The target is a type II toxin-antitoxin system death-on-curing family toxin from a Chloroflexota bacterium.

Target sequence: MTPMRRFPSIETVIQVHADLISQFGGVPGIRDAEALESALLRPWVGDYDGIAAEAAALMEGLFHYRPFYDGNKRTATAIGEIFLQGNGYFIAVDDIFDAFYFFVQ

Starting nanobody, numbered sequentially along the chain: QVQLVESGGGLVQVGGSLRLSCVVSGSTFSTSIVGWYRQAPGKRREMVADILPGGATIYAGSVKGRFTISRDNAKKTSYLQMNNVKPEDTGVYYCRLDGDKTYWGQGTQVTVSS

A model of the two together, with the target as the first chain:
């Protein structure tokens, strides 16, 4: 694995959110674009060391900053998994949000 | 004040099994992420597995299905069970504790021979 991380693009996050709203319902759209940008930058600009800490930071931002009207928890969950897999790591759980509960609540 | 001591390394045949241990002292173990990393000569140190405080596990693709990370909070110990080992698993294995700060052990050598 290289020392540089691959982070999901803002376009990817928006598309994943839209897909989750289509699948599970809720009010679509971005509630706070600055919150979305801040959430995606958090693991990149923060002092996080290690893939799990970076994933937790990303998920915490997407959940707590509420960048979308609805689906922030589902989006945080999906993006956390996409981030891990995109960097060659795999988590074997039914609910990744619950797995990171200690860090994202 | 915090110490991480790895043990259980050694020589193992291809296809064999080996269990590594990491004993932690002087820190809050139960709320920390524990990781196992490895480094082959001339290569970068890579993460092999993490175990989160709640017990969830993360594996590098190269070891998924062959290695199992676990933790015993009462003993402040993490284990890495290495099954079906391959030559590319050869290297120095380091335990890492990610809590209030990041701590590393000194490493234990694993050598896979044919």
């Amino acid at each position: 694995m290289t020392p540089m991380r691959r982070f999901p693009s803002i376009e990817t996050v928006i598309q994943v959110h839209a897909d989750l709203i289509s699948q599970f319902g809720g009010v679509p759209g971005i509630r706070d674009a600055e919150a979305l940008e801040s959430a995606l930058l958090r693991p990149w600009v923060g002092d996080y060391d290690g893939i799990a800490a970076e994933a937790a930071a990303l998920m915490e931002g997407l959940f707590h900053y509420r960048p979308f009207y609805d689906g922030n928890k589902r989006t945080a969950t999906a993006i956390g998994e996409i981030f891990l897999q995109g960097n060659g790591y795999f988590i074997a759980v039914d609910d990744i949000f619950d797995a990171f509960y200690f860090f994202v609540q | 004040q915090v110490q991480l001591v790895e043990s259980g390394g050694g020589l193992v045949q291809v296809g064999g099994s080996l269990r590594l241990s990491c004993v932690v002292s002087g820190s809050t173990f139960s709320t920390s992420i524990v990781g196992w990393y490895r480094q082959a000569p001339g290569k970068r140190r890579e993460m092999v597995a993490d175990i989160l405080p709640g017990g969830a596990t993360i594996y590098a693709g190269s070891v998924k299905g062959r290695f199992t990370i676990s933790r015993d909070n009462a003993k402040k110990t993490s284990y890495l069970q290495m099954n079906n080992v391959k030559p590319e698993d050869t290297g120095v294995y380091y335990c890492r504790l990610d809590g209030d700060k990041t701590y590393w052990g000194q490493g234990t050598q694993v050598t896979v021979s044919s």

Every structure and effect described here is computed from a model of the interface, and none is measured.

What happens when the nanobody takes p.Thr31Asp in CDR1, p.Asp50Gly in CDR2 and p.Arg96Lys in CDR3? The predicted effect is strongly negative, and the starting design remains the parent. Thr31 has no steady contact, Asp50 grazes the target's Ile51 and Ala52, and Arg96 forms a salt bridge and a hydrogen bond with the target's Asp49. The variant has no reliable pose, so its contacts cannot show which swap is responsible.

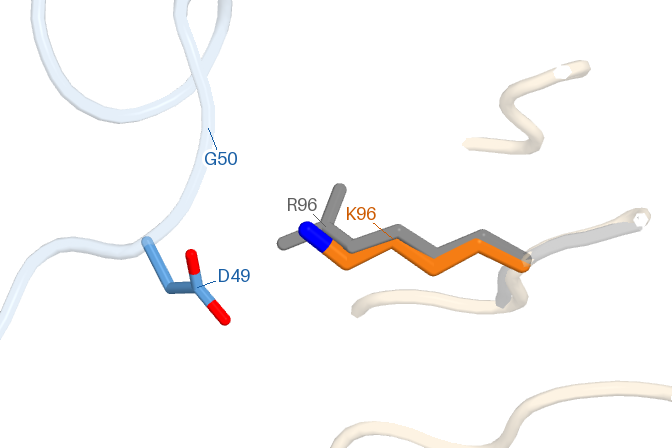
The p.Arg96Lys swap, overlaid on the parent's pose, by target Asp49 and Gly50, with the old side chain gray, the new one orange and target residues blue. Here and below, any dashes link polar atoms that lie close in one sampled model; a bond that most other predictions lack is treated as absent in the text.

How do p.Ile33Val in CDR1 and p.Leu52Met in CDR2 fare? They are predicted to weaken binding sharply. In the parent, Ile33 rests on the target's Phe103 and Leu52 on its Phe100. Both replacements are hydrophobic, yet the model cannot place the variant with confidence. Valine is shorter and methionine more flexible, so shape may matter as much as greasiness here.

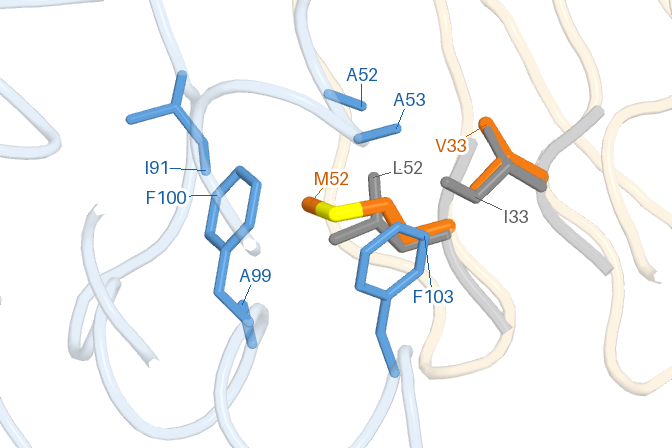
The p.Leu52Met and p.Ile33Val swaps near target Phe100 and Phe103.

What about p.Asp50Pro and p.Ile58Pro, both in CDR2? Binding is predicted to be far weaker, and no dependable pose emerges. The parent's Ile58 nestles against the target's Ala52, Tyr89 and Ile91, next to a backbone hydrogen bond from binder Tyr59 to target Phe90. Proline restricts the backbone and cannot donate a hydrogen bond, so either swap could distort this region.

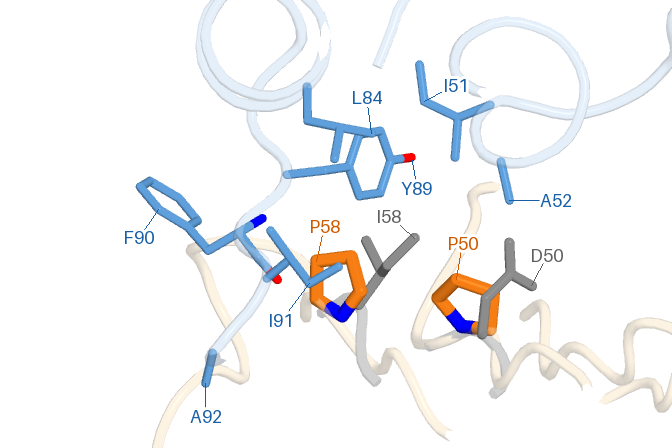
The p.Ile58Pro and p.Asp50Pro swaps, overlaid on the parent's pose, near target Ala52, Tyr89 and Ile91.

What do p.Asp50Arg and p.Leu52Gln do to the same loop? The predicted effect is large and negative, with the docking again uncertain. Arginine reverses the charge and adds bulk beside the target's nonpolar Ile51 and Ala52, while glutamine puts a polar amide where leucine meets the target's Phe100. Either could be a poor match for this oily surface.

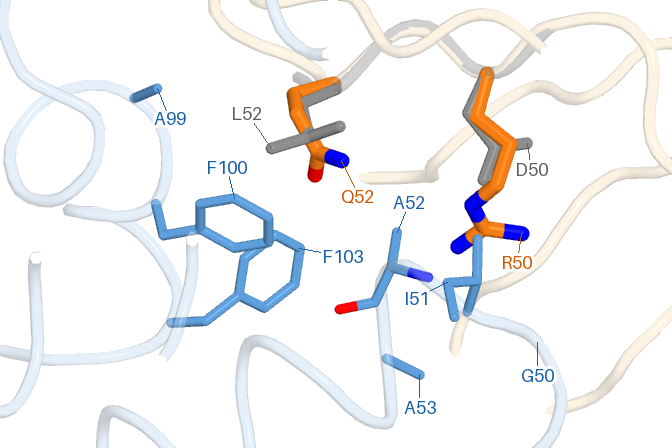
The p.Leu52Gln and p.Asp50Arg swaps, overlaid on the parent's pose, near target Ile51, Ala52 and Phe100.

Where does a step combining p.Leu52Trp, p.Ile58Leu and p.Arg96Leu lead? It is predicted to weaken binding greatly. Tryptophan needs much more room against the target's Phe100, leucine branches differently from the isoleucine lying on the target's Tyr89 and Ile91, and Leu96 has no charge to offer the target's Asp49. Without a trustworthy pose, these remain possible explanations.

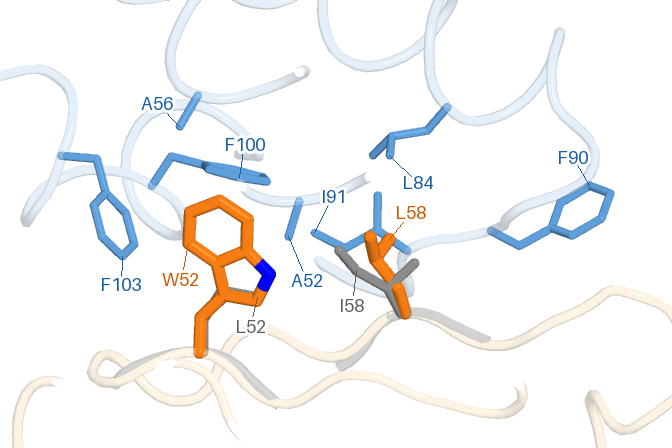
The p.Ile58Leu and p.Leu52Trp swaps, overlaid on the parent's pose, near target Leu84, Ile91 and Phe100.

How does the design respond to p.Tyr59Asn in CDR2 with p.Arg96Met in CDR3? The predicted effect is negative, so the parent is unchanged. Asn59 keeps the hydrogen bond to the target's Phe90, which needs only backbone atoms. Neutral Met96 loses all of arginine's contacts with the target's Asp49. Binder Thr102 picks up a hydrogen bond to that aspartate, but this probably cannot replace the salt bridge.

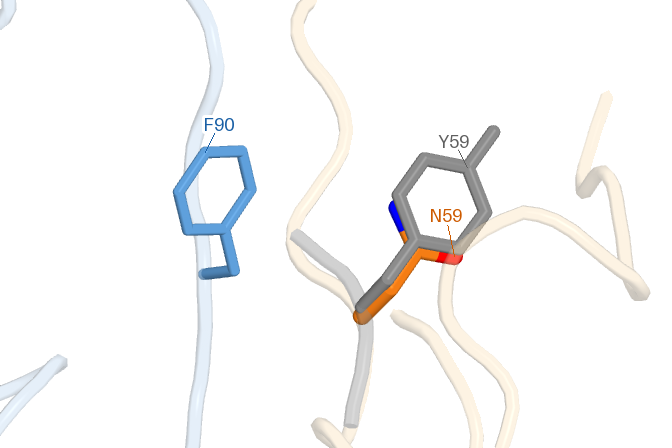
The p.Tyr59Asn swap beside target Phe90.

And p.Tyr59Leu with the CDR3 swap p.Thr102Ser? This pair is predicted to strengthen binding, and it becomes the parent. Leu59 holds the same backbone bond to the target's Phe90, while the smaller Ser102 gives up threonine's slight touch on the target's Asp49. These contacts do not explain the gain.

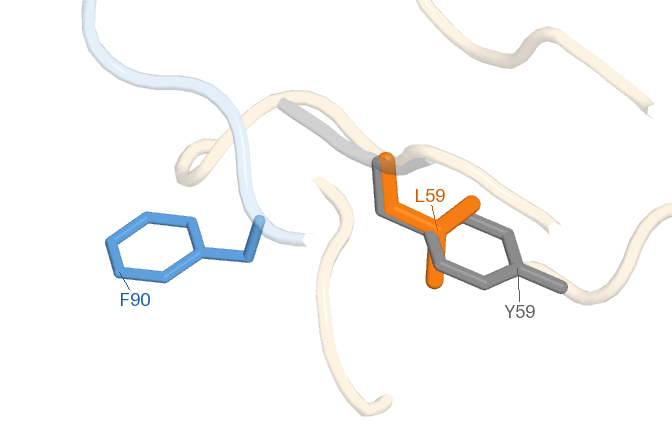
The p.Tyr59Leu swap beside target Phe90.

What comes of adding p.Thr57Met in CDR2, with p.Arg96Lys and p.Lys101Pro in CDR3? The predicted effect is positive, and all three swaps are carried forward. Lys96 preserves arginine's salt bridge and hydrogen bond with the target's Asp49. Met57, like threonine, only brushes the target's Phe90, Ile91 and Ala92, and position 101 still has no steady contact.

The gains appear elsewhere: framework Met47 reaches the target's Ile51, Ile58 reaches its Leu84, and Ser102 hydrogen-bonds to its Asp49. The nanobody may be seated more snugly, though no single swap can be credited. Lysine at 96, also present in the opening step, is evidently compatible with this interface.

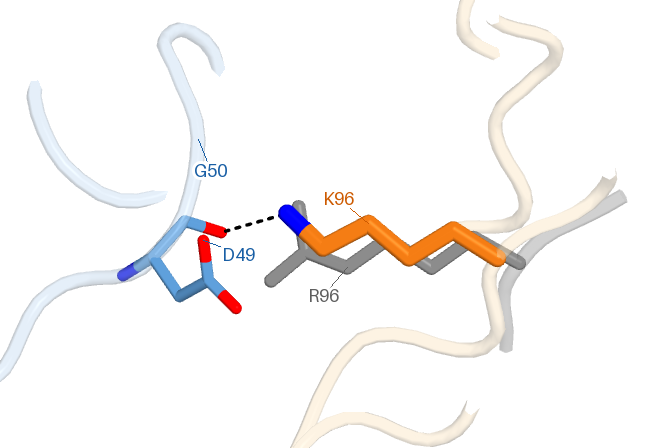
The p.Arg96Lys swap beside target Asp49 and Gly50.

What is the result of p.Leu52Gly and p.Leu59Lys on this parent? They are predicted to weaken binding severely, and the pose becomes uncertain. Leu52 now covers the target's Ala99 as well as Phe100, and glycine has no side chain to fill that space. Lysine could in principle keep the backbone bond to the target's Phe90, making position 52 the likelier cause.

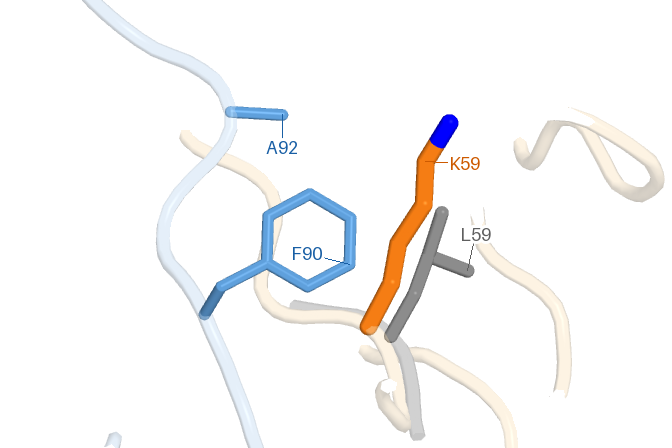
The p.Leu59Lys swap near target Phe90 and Ala92.

What if p.Leu59Tyr and p.Lys96Arg restore two starting residues? The predicted effect is negative, and the parent stays. Both positions keep their contacts, with the target's Phe90 and Asp49 respectively. However, CDR1 loses packing that it has in the parent: Thr31 against the target's Phe102, and Ile33 against its Ala52. The bulkier pair may shift how the whole nanobody sits.

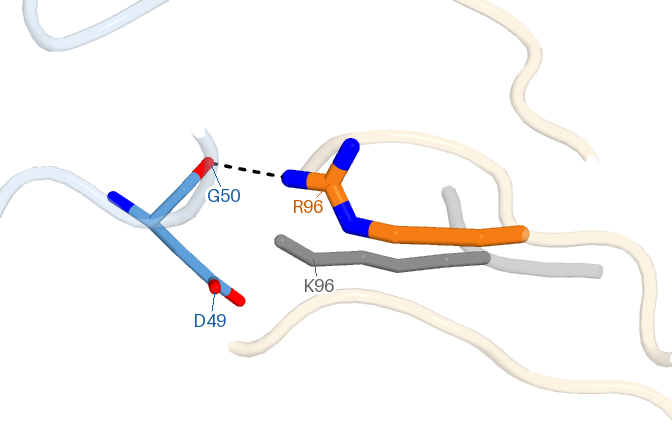
The p.Lys96Arg swap beside target Asp49 and Gly50.

How does the interface take p.Ile33Thr with p.Leu52Phe? Predicted binding is much weaker. The smaller, more polar Thr33 lets go of the target's Ala52 and Phe103, and Phe52 leaves the target's Ala99 and Phe100 for Phe103. Binder Thr31, Pro53 and Ile58 also lose packing. New contacts from Arg44 to the target's Met1 and from Met57 to its Ala92 apparently do not make up for the disturbed hydrophobic center.

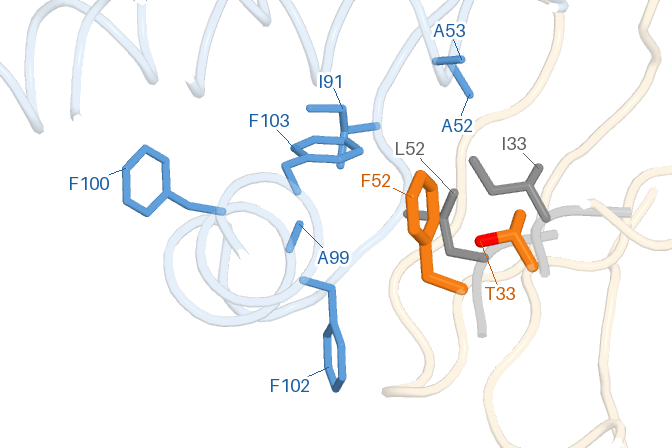
The p.Leu52Phe and p.Ile33Thr swaps near target Ala52, Ala99, Phe100 and Phe103.

What does p.Leu59Phe do alongside p.Lys96Arg? The pair is predicted to weaken binding greatly. The bonds to the target's Phe90 and Asp49 survive, and Met57 adds a backbone bond to its Ala92. But binder Thr31, Met47 and Leu52 slip off the target's Phe102, Ile51 and Ala99, respectively. This variant differs from the Tyr59 and Arg96 version only by a hydroxyl and fares worse, suggesting that the side chain at 59 matters even though its bond uses the backbone.

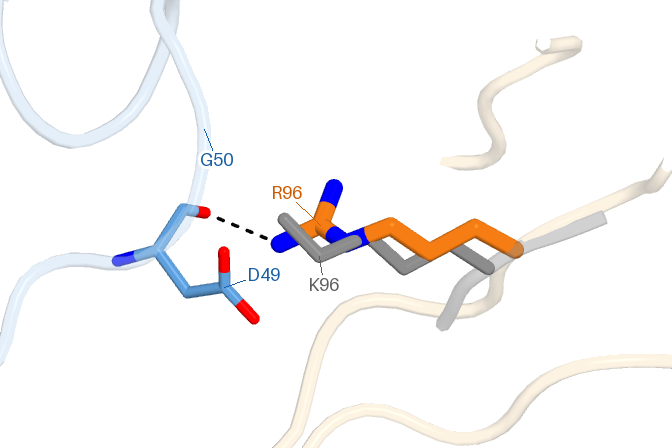
The p.Lys96Arg swap with target Asp49 and Gly50.

What follows from p.Ile33Phe in CDR1 and p.Asp98Thr in CDR3? The predicted effect is strongly negative. Phe33 keeps the target's Ala52 and reaches its Ala53 and Ala56, but abandons Phe103, while binder Thr31 loses the target's Phe102. Thr98, like aspartate, merely skims the target's Asp49 and Ala53. Binder Arg44, Asp50 and Met57 gain contacts, yet the grip on the target's aromatic rings seems to count for more.

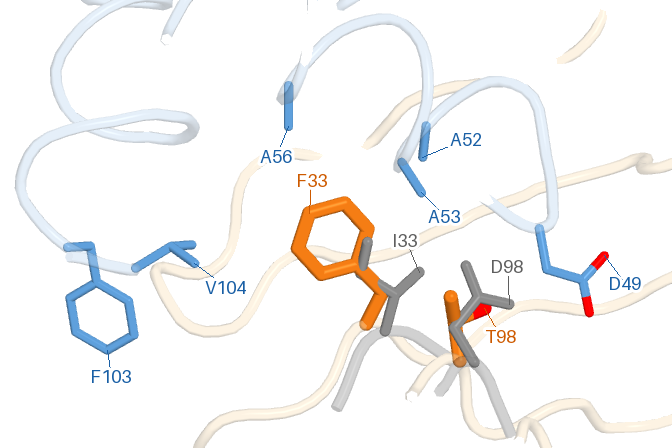
The p.Ile33Phe and p.Asp98Thr swaps near target Asp49, Ala52, Ala53, Ala56 and Phe103.

How do p.Thr31Asp and p.Ile58Val compare with the parent? They are predicted to weaken binding by a wide margin. Charged Asp31 no longer lies against the target's Phe102. Val58, one carbon shorter than isoleucine, keeps the target's Ile91 but loses Ala52, Leu84 and Tyr89. Binder Asp98 also ends up near the target's Asp49, so repulsion may add to the cost of the lost packing.

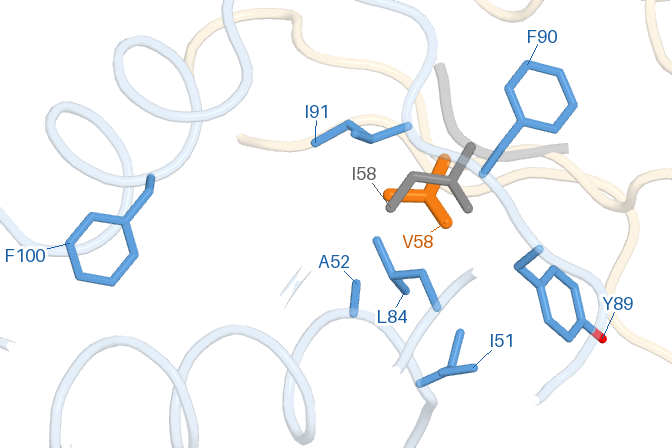
The p.Ile58Val swap among target Ala52, Leu84, Tyr89 and Ile91.

What about p.Gly99Lys and p.Asp100Lys, neighbors in CDR3? The predicted effect is positive, and this design becomes the parent. Neither old residue has a steady contact. Lys99 has none either, and Lys100 only grazes the target's Asp47. No new salt bridge accounts for the result, but a more positive loop plausibly suits the acidic patch formed by the target's Asp47 and Asp49.

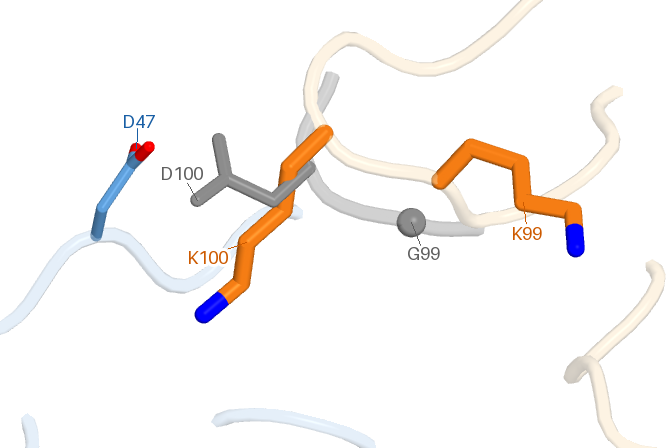
The p.Asp100Lys and p.Gly99Lys swaps near target Asp47.

What happens with p.Thr31Ile and p.Leu52Phe? This step is predicted to weaken binding substantially, and the parent is kept. Ile31, although more hydrophobic than threonine, loses the target's Phe102. Phe52 again leaves the target's Ala99 and Phe100, this time for its Ala52 and Phe103. Met57 gains contact with the target's Ala92 and Lys100 bonds to the backbone of its Asp47, but neither appears to compensate.

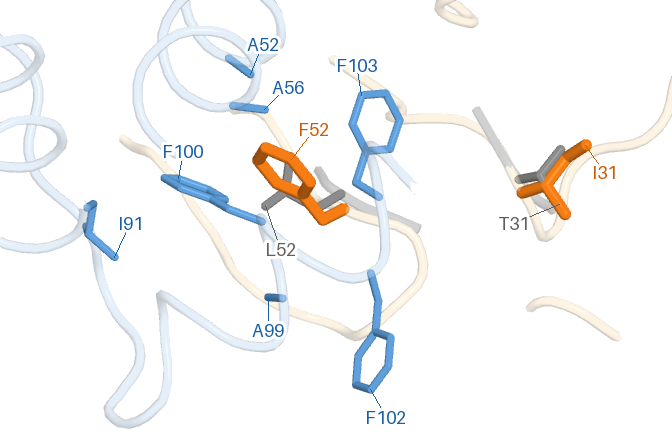
The p.Leu52Phe and p.Thr31Ile swaps near target Ala52, Ala99, Phe100, Phe102 and Phe103.

The best design overall carries p.Thr57Met, p.Tyr59Leu, p.Arg96Lys, p.Gly99Lys, p.Asp100Lys, p.Lys101Pro and p.Thr102Ser. It is predicted to bind far more strongly than the starting nanobody, and its interface is modelled with confidence.

Its sequence: QVQLVESGGGLVQVGGSLRLSCVVSGSTFSTSIVGWYRQAPGKRREMVADILPGGAMILAGSVKGRFTISRDNAKKTSYLQMNNVKPEDTGVYYCKLDKKPSYWGQGTQVTVSS

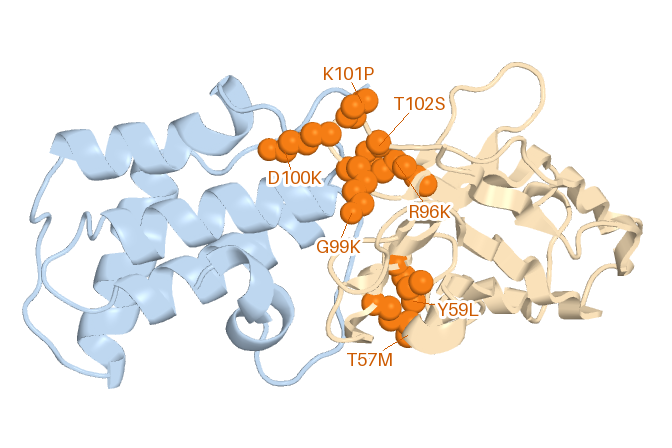
The whole final complex, with the target pale blue, the binder pale orange and side chains that differ from the start as orange spheres.

Against this target, the predictions favor closely fitted, modestly sized side chains on the hydrophobic surface. Binder Thr31, Ile33, Leu52 and Pro53 cover the target's helical Ala99, Phe100, Phe102 and Phe103, while Ile58 spans its Ala52, Leu84, Tyr89 and Ile91. Every variant that changes position 31, 33, 52 or 58 is predicted to bind far more weakly, though always with more than one swap at play.

Along the target's Gly88, Tyr89 and Phe90, the predictions favor backbone hydrogen bonds from binder Gly61, Met47 and Leu59, respectively, supported by packing from Met47, Ala60 and Lys64. Facing the target's acidic loop, they favor a positive charge at 96 for Asp49, a hydrogen bond from Ser102 and additional lysines nearby. Leu59 with Lys96 does better than an aromatic residue with arginine.

The changes to avoid, on these predictions, are aromatic bulk at 33 or 52, shorter or more polar side chains in the hydrophobic center, proline at 50 together with 58, and loss of the charge at 96. The predicted gains come from swaps around the edges that leave the central packing residues in place.